# Side-chain changes in a nanobody against a VOC family protein

The target was a VOC family protein from Alphaproteobacteria.

Target sequence: MTPALVPELSVTDWRATQSVLHTLGFTTKYERPDEGFAYLTREGADLMIDQIGTGRDFDSNLTPPLGRGLNLQIRVTDAQSLYAAAQSANLPIPLPLEDKWYRTPAGQEGNRQFIAALPDGYLLRFYQDLGTKP

Starting nanobody, numbered sequentially along the chain: QVQLQESGGGLVQAGGSLRLSCAASGSNLNYMMWGWYRQAPGKQRELVAAILLFNVIAYANSVKGRFTISRDNAANTVYLQMNSLKPEDTAVYYCNVDDLKDLFVFETYWGQGTQVTVSS

Predicted starting complex, target first:
């Protein structure tokens, strides 16, 4: 079942970005190389990447860093294992792995999370739900 | 803090070449993007070439095949090799660094600019 929300990211080099996403555990569901396009999925999280300049000029006002003011939160089952893979691949990690707990009416909820950056500067916040505690 | 100093601009005949340099004083950070922008009189500043994260390189269509961006990490310097110059390339060229130091924040630094003039 296709997710209700699927971000589409304009990128400067779709093959380079696709490769980084594969390192982050995404798989390519399908692609349209003539358009510089790929649809990727990971544990039910889907996203699309689209080559800037395919059918249009790079000289548009869309310049890196891209995704200013946005980060994408992506649920994963094992944040520590993914973090280790990101570190081994020498990915930019502006937020190192942390456990963050916050109050709720039922007690506290926890996330084990980190943030990695894509080549154009888009920020991906990967988090593992740690559940609740009193 | 990052301070940027451009050099290498000047007057050149059409068909000629120039090499711009931009030296950064400060630390060599792995999360920096480098860019060259240009602004002609009466026009908006436009991106010419960039080195993004993961060393991904991008060029404006108007300069592809003629300009080459490169960097020397040991010298903390980015270069723009400009070949086959045209009068339309006449502009002030600016070096740019975007440094991802904190969560969600790129700190942007600009050089003072170097004039490139291409005579016909």
């Amino acid at each position: 079942m296709t997710p209700a929300l699927v971000p589409e990211l304009s990128v400067t080099d779709w093959r380079a970005t696709q490769s980084v996403l594969h390192t982050l555990g995404f798989t390519t569901k399908y692609e349209r190389p003539d358009e510089g396009f790929a649809y990727l999925t990971r544990e039910g999280a889907d996203l699309m990447i689209d080559q800037i300049g395919t059918g249009r000029d790079f000289d548009s006002n869309l310049t890196p860093p891209l995704g200013r003011g946005l980060n994408l939160q992506i649920r994963v089952t094992d944040a520590q294992s993914l973090y280790a893979a990101a570190q081994s691949a020498n990915l930019p990690i502006p937020l190192p792995l942390e456990d963050k707990w916050y109050r709720t009416p039922a007690g506290q909820e926890g996330n084990r999370q980190f943030i990695a950056a894509l080549p154009d500067g888009y920020l991906l916040r990967f988090y593992q739900d740690l559940g609740t505690k009193p | 803090q990052v301070q940027l100093q451009e050099s290498g601009g000047g007057l050149v005949q059409a068909g000629g070449s120039l090499r711009l340099s931009c030296a950064a004083s400060g630390s060599n950070l792995n999360y920096m993007m480098w860019g060259w922008y240009r602004q002609a009189p009466g026009k908006q500043r436009e991106l010419v070439a960039a080195i993004l994260l993961f060393n991904v390189i991008a060029y404006a269509n108007s300069v592809k095949g003629r300009f080459t961006i490169s960097r020397d990490n040991a010298a903390n310097t980015v270069y723009l090799q400009m070949n086959s110059l045209k009068p339309e390339d006449t502009a002030v060229y600016y070096c740019n660094v975007d440094d991802l130091k904190d969560l969600f924040v790129f700190e942007t630094y600009w050089g003072q600019g170097t004039q490139v003039t291409v005579s016909s």

All structures and binding outcomes here were computed with a predictive model, and none was measured in the lab.

## CDR1, CDR2 and the CDR3 loop

Tyr31→Trp/Leu53→Gln was predicted to bind far more weakly than the starting nanobody, which served as the reference. In that reference, Tyr31 of CDR1 lay against target Pro92 and Ile93 and hydrogen-bonded to the Ile93 backbone. Leu53 of CDR2 rested on target Pro92 and Pro119, with a main-chain hydrogen bond to the latter. The new design could not be placed reliably. Losing the tyrosine hydroxyl or putting a polar amide against the prolines could each have hurt, but the effects could not be separated. Neither change was kept.

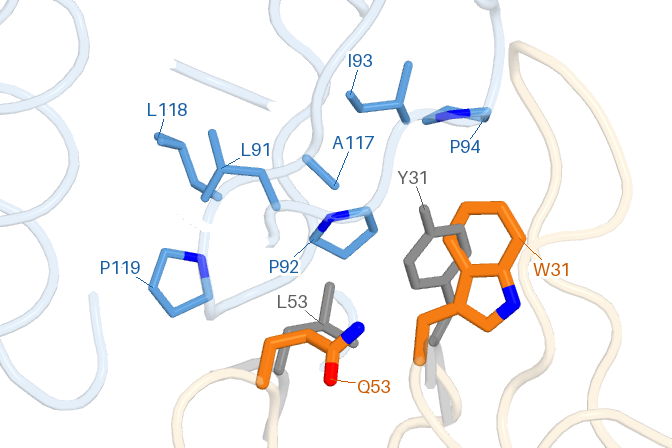
Tyr31→Trp/Leu53→Gln near target Pro92, Ile93 and Pro119, with old side chains in gray, new ones in orange and target residues in blue. Each close-up shows one of several predicted models, with close polar atoms joined by dashes; the description keeps to bonds found in a majority of the models.

Phe104→Leu was a likely improvement in predicted binding. In CDR3, the phenylalanine had touched target Asn71, Ile115 and Leu123. Leucine kept Ile115, gave up the others and picked up Pro94. A smaller, more flexible hydrophobic side chain may have fitted this patch more comfortably than the ring. This design became the reference.

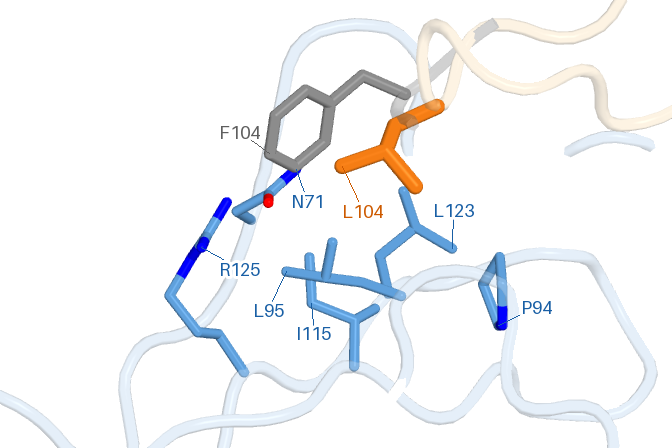
Phe104→Leu among target Asn71, Pro94, Ile115 and Leu123.

## CDR2 and the target surface around Thr12

With Leu52→Ile, the target was expected to be held more weakly. Leucine spanned target Thr12, Pro64, Pro119 and Asp120, whereas isoleucine no longer reached Thr12. Binder Phe54 gained target Leu118, but binder Tyr37 and Val56 lost target Thr63 and Ala16, respectively. Since the isomers are similarly hydrophobic, branching closer to the backbone probably spoiled the fit. Leu52 stayed.

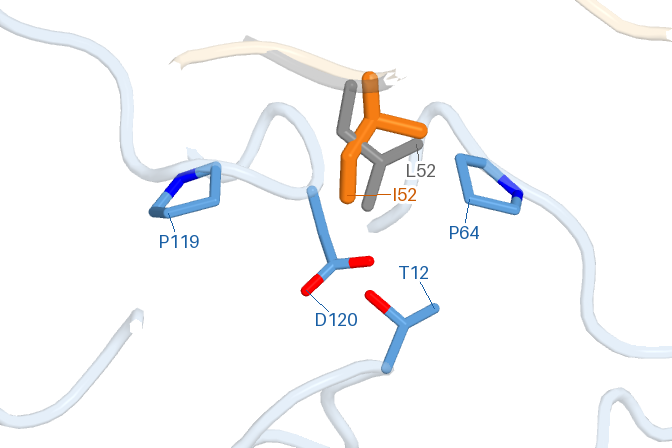
Leu52→Ile beside target Thr12, Pro64, Pro119 and Asp120.

The next change was Ala58→Tyr, and the computed outcome was essentially unchanged binding. Alanine had only grazed target Thr12. Tyrosine lay properly against it, but binder Leu52 lost its contact with target Pro119, which may have offset the gain. The reference kept Ala58.

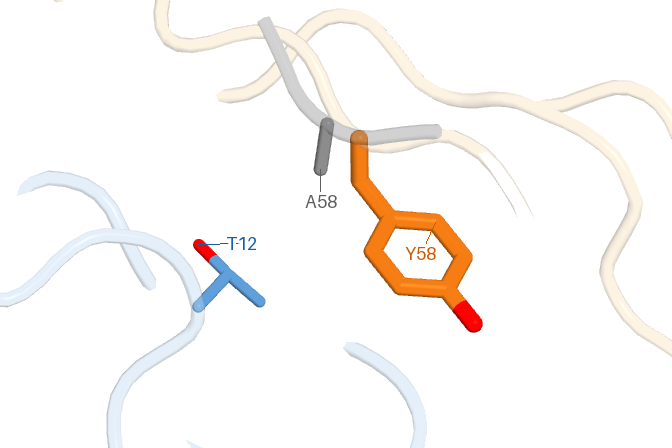
Ala58→Tyr next to target Thr12.

Leu52→Ser yielded a binder predicted to grip the target far less firmly than the reference. The model found no convincing arrangement for the complex. Serine is short and polar, and presumably could not fill the space leucine had occupied between target Thr12, Pro64, Pro119 and Asp120. The change was dropped.

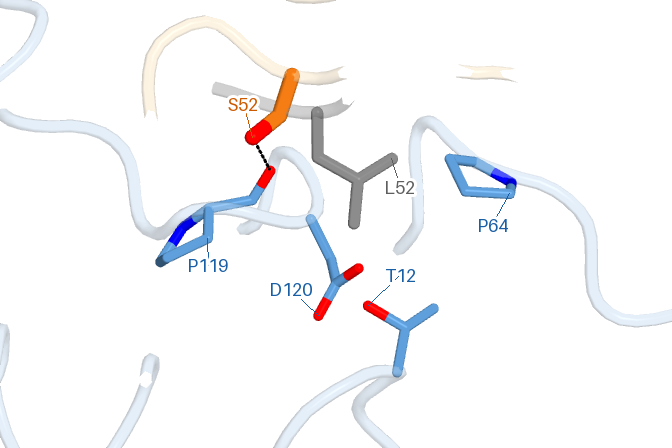
Leu52→Ser with target Thr12, Pro64, Pro119 and Asp120.

## CDR3 at target Pro65 and Gly121

Phe106→Arg, set against the reference, was far weaker in the prediction. The phenylalanine ring had lain on target Pro65 and Gly121, residues that offer a flat side chain a close approach. With arginine, the binding mode became uncertain. A flexible, charged chain was probably a poor substitute for the ring, especially with target Arg68 nearby. It was not retained.

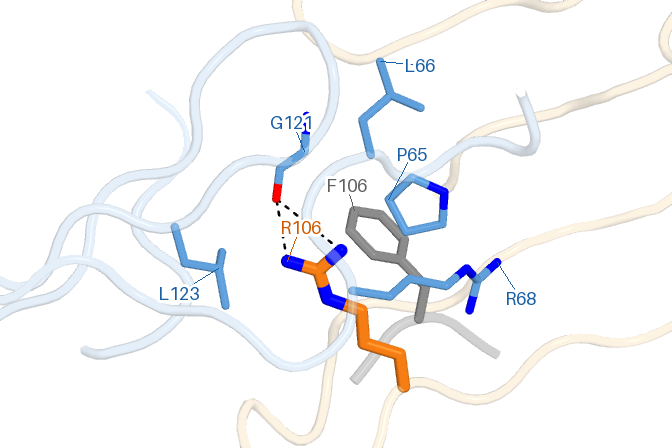
Phe106→Arg near target Pro65, Arg68 and Gly121.

Phe106→Asn was likely a major setback for modelled binding. Again no dependable complex emerged. Asparagine carries no charge, so charge repulsion alone could not explain both results. Their shared feature was the loss of a broad nonpolar face over target Pro65 and Gly121. Phe106 remained in the reference.

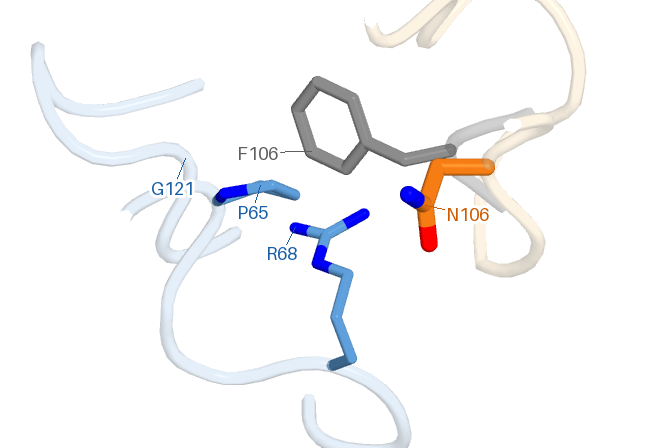
Phe106→Asn beside target Pro65, Arg68 and Gly121.

## CDR1 at the target's Pro92–Pro94 loop

Had Tyr31→Asp been adopted, the target would have been held more weakly, according to the model. In the reference, tyrosine covered target Pro92, Ile93 and Pro94 and hydrogen-bonded to the Ile93 backbone. Aspartate only brushed Pro92 and made no such bond. Its short, charged side chain seemed ill suited to this nonpolar stretch, and it was set aside.

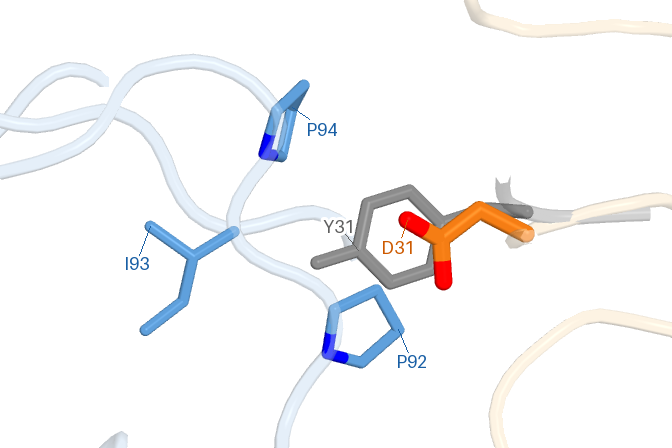
Tyr31→Asp at target Pro92, Ile93 and Pro94.

The binder was then given Tyr31→Arg, and the predicted outcome was a decline. Arginine made only glancing contact with target Ile93 and Pro94, and the hydrogen bond was lost. Elsewhere, binder Met33 gained target Pro64 and binder Ala58 gained target Thr12, while binder Leu52 lost target Pro119. Neither charge had replaced tyrosine, suggesting that its ring and hydroxyl were what mattered. The reference was unchanged.

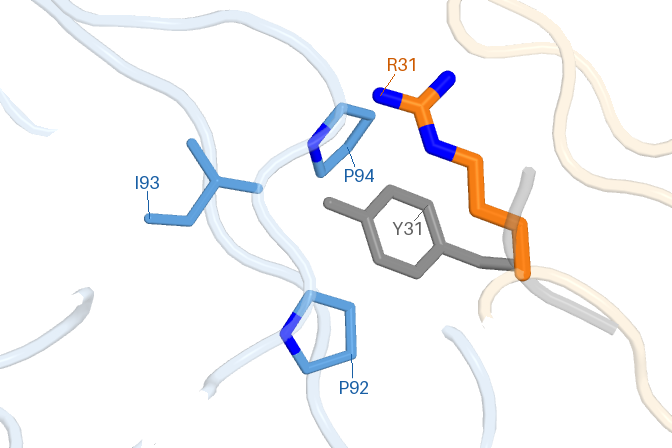
Tyr31→Arg alongside target Pro92, Ile93 and Pro94.

## CDR2 around target Pro119, with changes in CDR3

Leu52→His gave a binder expected to hold the target much less firmly than the reference. No trustworthy placement was obtained. Histidine has bulk that serine lacks, but its flat, polar ring probably could not reproduce leucine's fit against target Pro64 and Pro119. Leucine was retained.

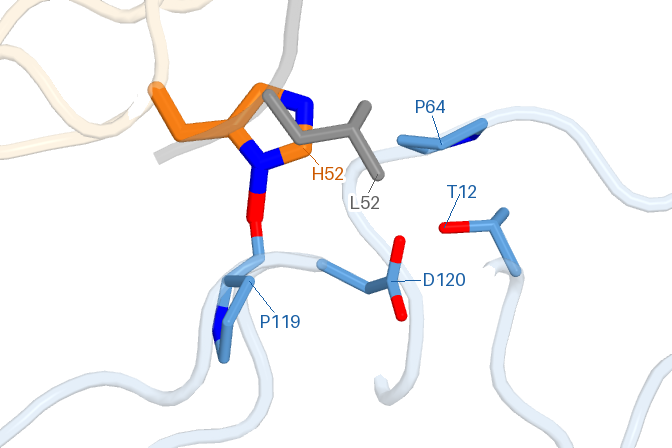
Leu52→His amid target Thr12, Pro64, Pro119 and Asp120.

Val56→Gly/Leu100→Glu compared with the reference as a far weaker predicted binder. Val56 had contacted target Asp13, Ala16 and Pro119, and Leu100 had rested on target Pro94. The new complex was too uncertain to assign contacts. Glycine removed a side chain and may have loosened CDR2, while glutamate replaced a nonpolar partner for proline with a charge. Either could have been responsible, and both were discarded.

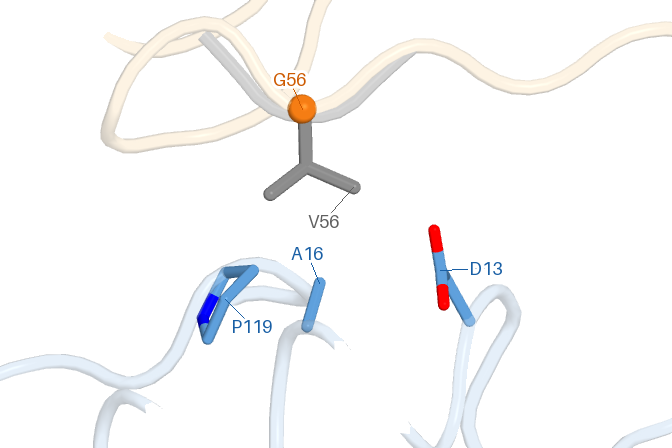
Val56→Gly near target Asp13, Ala16 and Pro119, with the variant laid onto the earlier design's pose.

Phe54→Tyr/Asp102→Glu was likely an improvement, as computed. Tyrosine preserved the phenylalanine's contacts with target Val20, Leu91, Pro92 and Pro119, added Ala117 and Leu118, and hydrogen-bonded to the Ala117 backbone. Binder residue 102 had no persistent target contact before or after. Binder Tyr37 lost target Thr63, and binder Val56 lost target Ala16. A hydroxyl finding a backbone partner while the ring stayed in place was a plausible source of the gain, though neither change was tested alone. Both entered the reference.

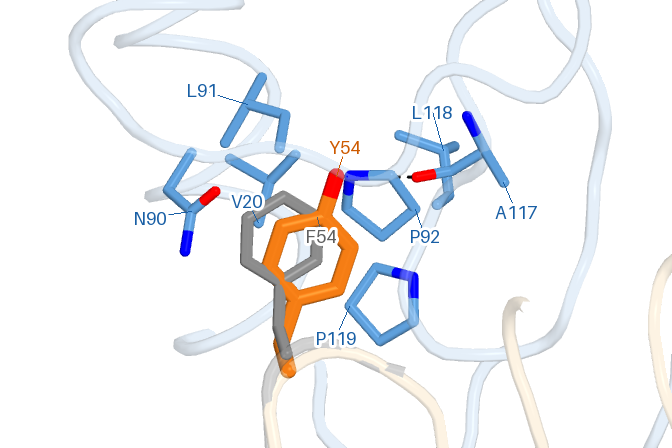
Phe54→Tyr among target Val20, Leu91, Pro92, Ala117, Leu118 and Pro119.

## Binder positions 31 and 52

With Tyr31→Ile in place, the target was predicted to be held far more weakly. Isoleucine made no lasting contact, giving up both the Pro92–Pro94 stretch and the hydrogen bond to target Ile93. The rest of the interface shifted too: binder Tyr37, Val56 and Leu104 gained target Thr63, Ala16 and Leu123, while binder Leu47, Leu52 and Phe106 lost target Thr63, Asp120 and Gly121, respectively. Hydrophobicity alone apparently could not replace tyrosine's reach and hydrogen bonding. Tyr31 was kept.

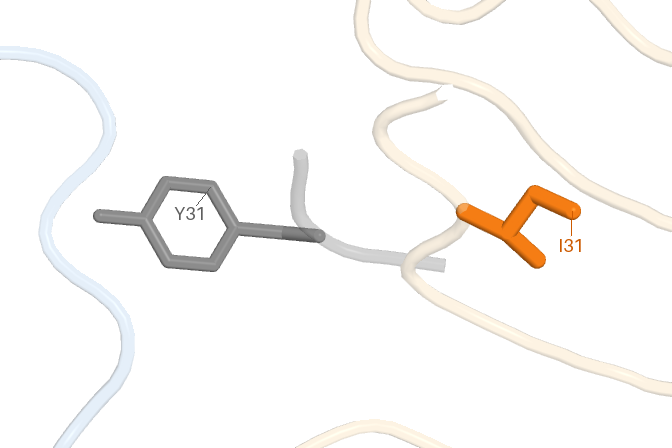
Tyr31→Ile, with the old binder laid onto the new pose and no target residue close enough to be drawn.

Leu52→Phe was introduced next, and the modelled outcome was a steep decline. The nanobody adopted a different pose, in which phenylalanine touched target Pro65 instead of Thr12, Pro64, Pro119 and Asp120. The ring was probably too large for the original site. Together with isoleucine, serine and histidine, it pointed to a need for leucine's particular shape as well as its nonpolar character. The reference stood.

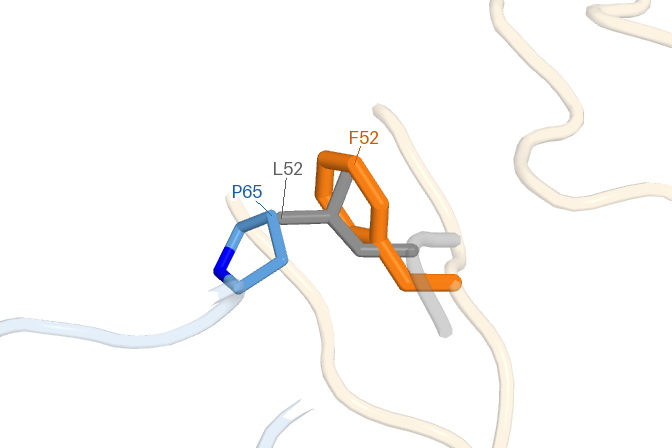
Leu52→Phe near target Pro65, with the old binder laid onto the new pose.

## CDR3 at target Pro65 and Arg68

Phe106→Trp produced a binder predicted to grip the target more firmly than the reference. Tryptophan lay on the same target residues, Pro65 and Gly121, so the contacts alone did not explain the gain. Its wider aromatic face may have covered them more fully, consistent with the poor results for arginine and asparagine. This design became the reference.

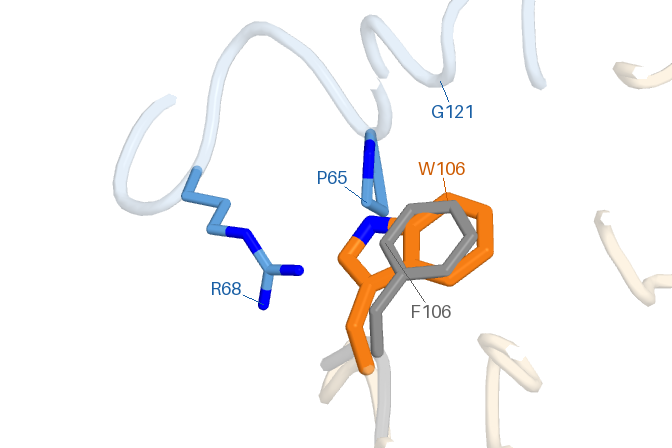
Phe106→Trp with target Pro65, Arg68 and Gly121.

Asp98→Glu, against the reference, was stronger in predicted binding. Both acids touched target Pro65 and formed a salt bridge with target Arg68. No new partner accounted for the difference, though glutamate's extra methylene may have let the charges meet with less strain. The change was carried forward.

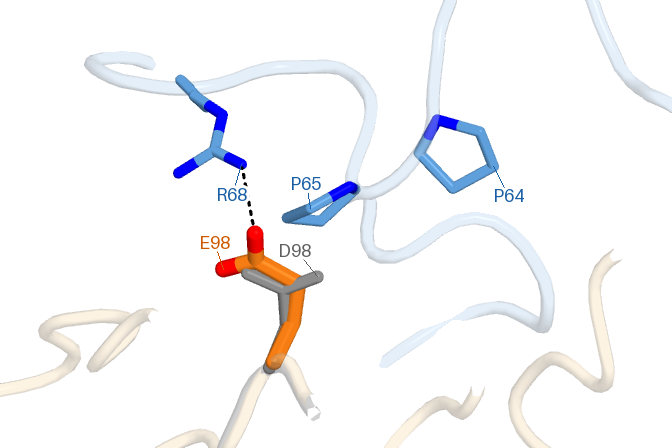
Asp98→Glu beside target Pro64, Pro65 and Arg68.

## The resulting interface

The best design carried Phe54→Tyr/Asp98→Glu/Asp102→Glu/Phe104→Leu/Phe106→Trp. It was predicted to bind far better than the starting nanobody, with a confidently modelled interface.

Final sequence: QVQLQESGGGLVQAGGSLRLSCAASGSNLNYMMWGWYRQAPGKQRELVAAILLYNVIAYANSVKGRFTISRDNAANTVYLQMNSLKPEDTAVYYCNVEDLKELLVWETYWGQGTQVTVSS

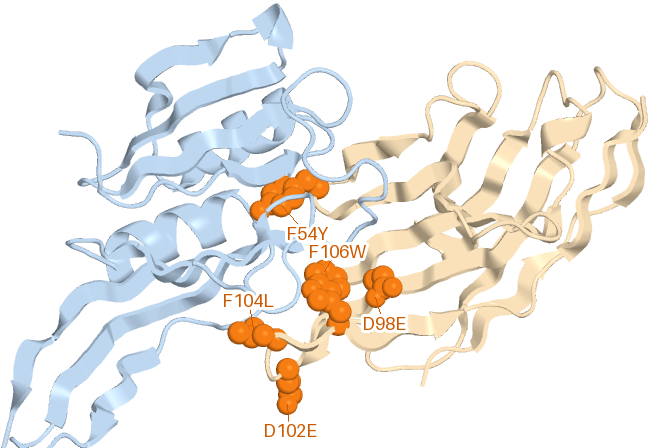
The whole final complex, with the target in pale blue, the binder in pale orange and side chains that differ from the start as orange spheres.

The predictions favored close-fitting nonpolar side chains on the target's proline-rich loops, supported by hydrogen bonds to its backbone. On the binder, that meant Tyr31 along target Pro92–Pro94 and Leu52 between target Thr12, Pro64, Pro119 and Asp120. They also favored a large aromatic at binder position 106, preferably tryptophan, over target Pro65 and Gly121, and leucine over phenylalanine at 104, against target Pro94 and Ile115. Charge had a place at binder position 98, where glutamate paired with target Arg68.

Binder Tyr54, bonded to the target Ala117 backbone, was favored only in combination with Glu102. Binder Leu53, Val56 and Leu100 appeared worth keeping, although each was changed only as part of a pair, while position 58 accepted alanine or tyrosine. The predictions argued against charged or aliphatic replacements for Tyr31, against smaller, polar, bulkier or differently branched residues at 52, and against trading the aromatic ring at 106 for a polar or charged side chain.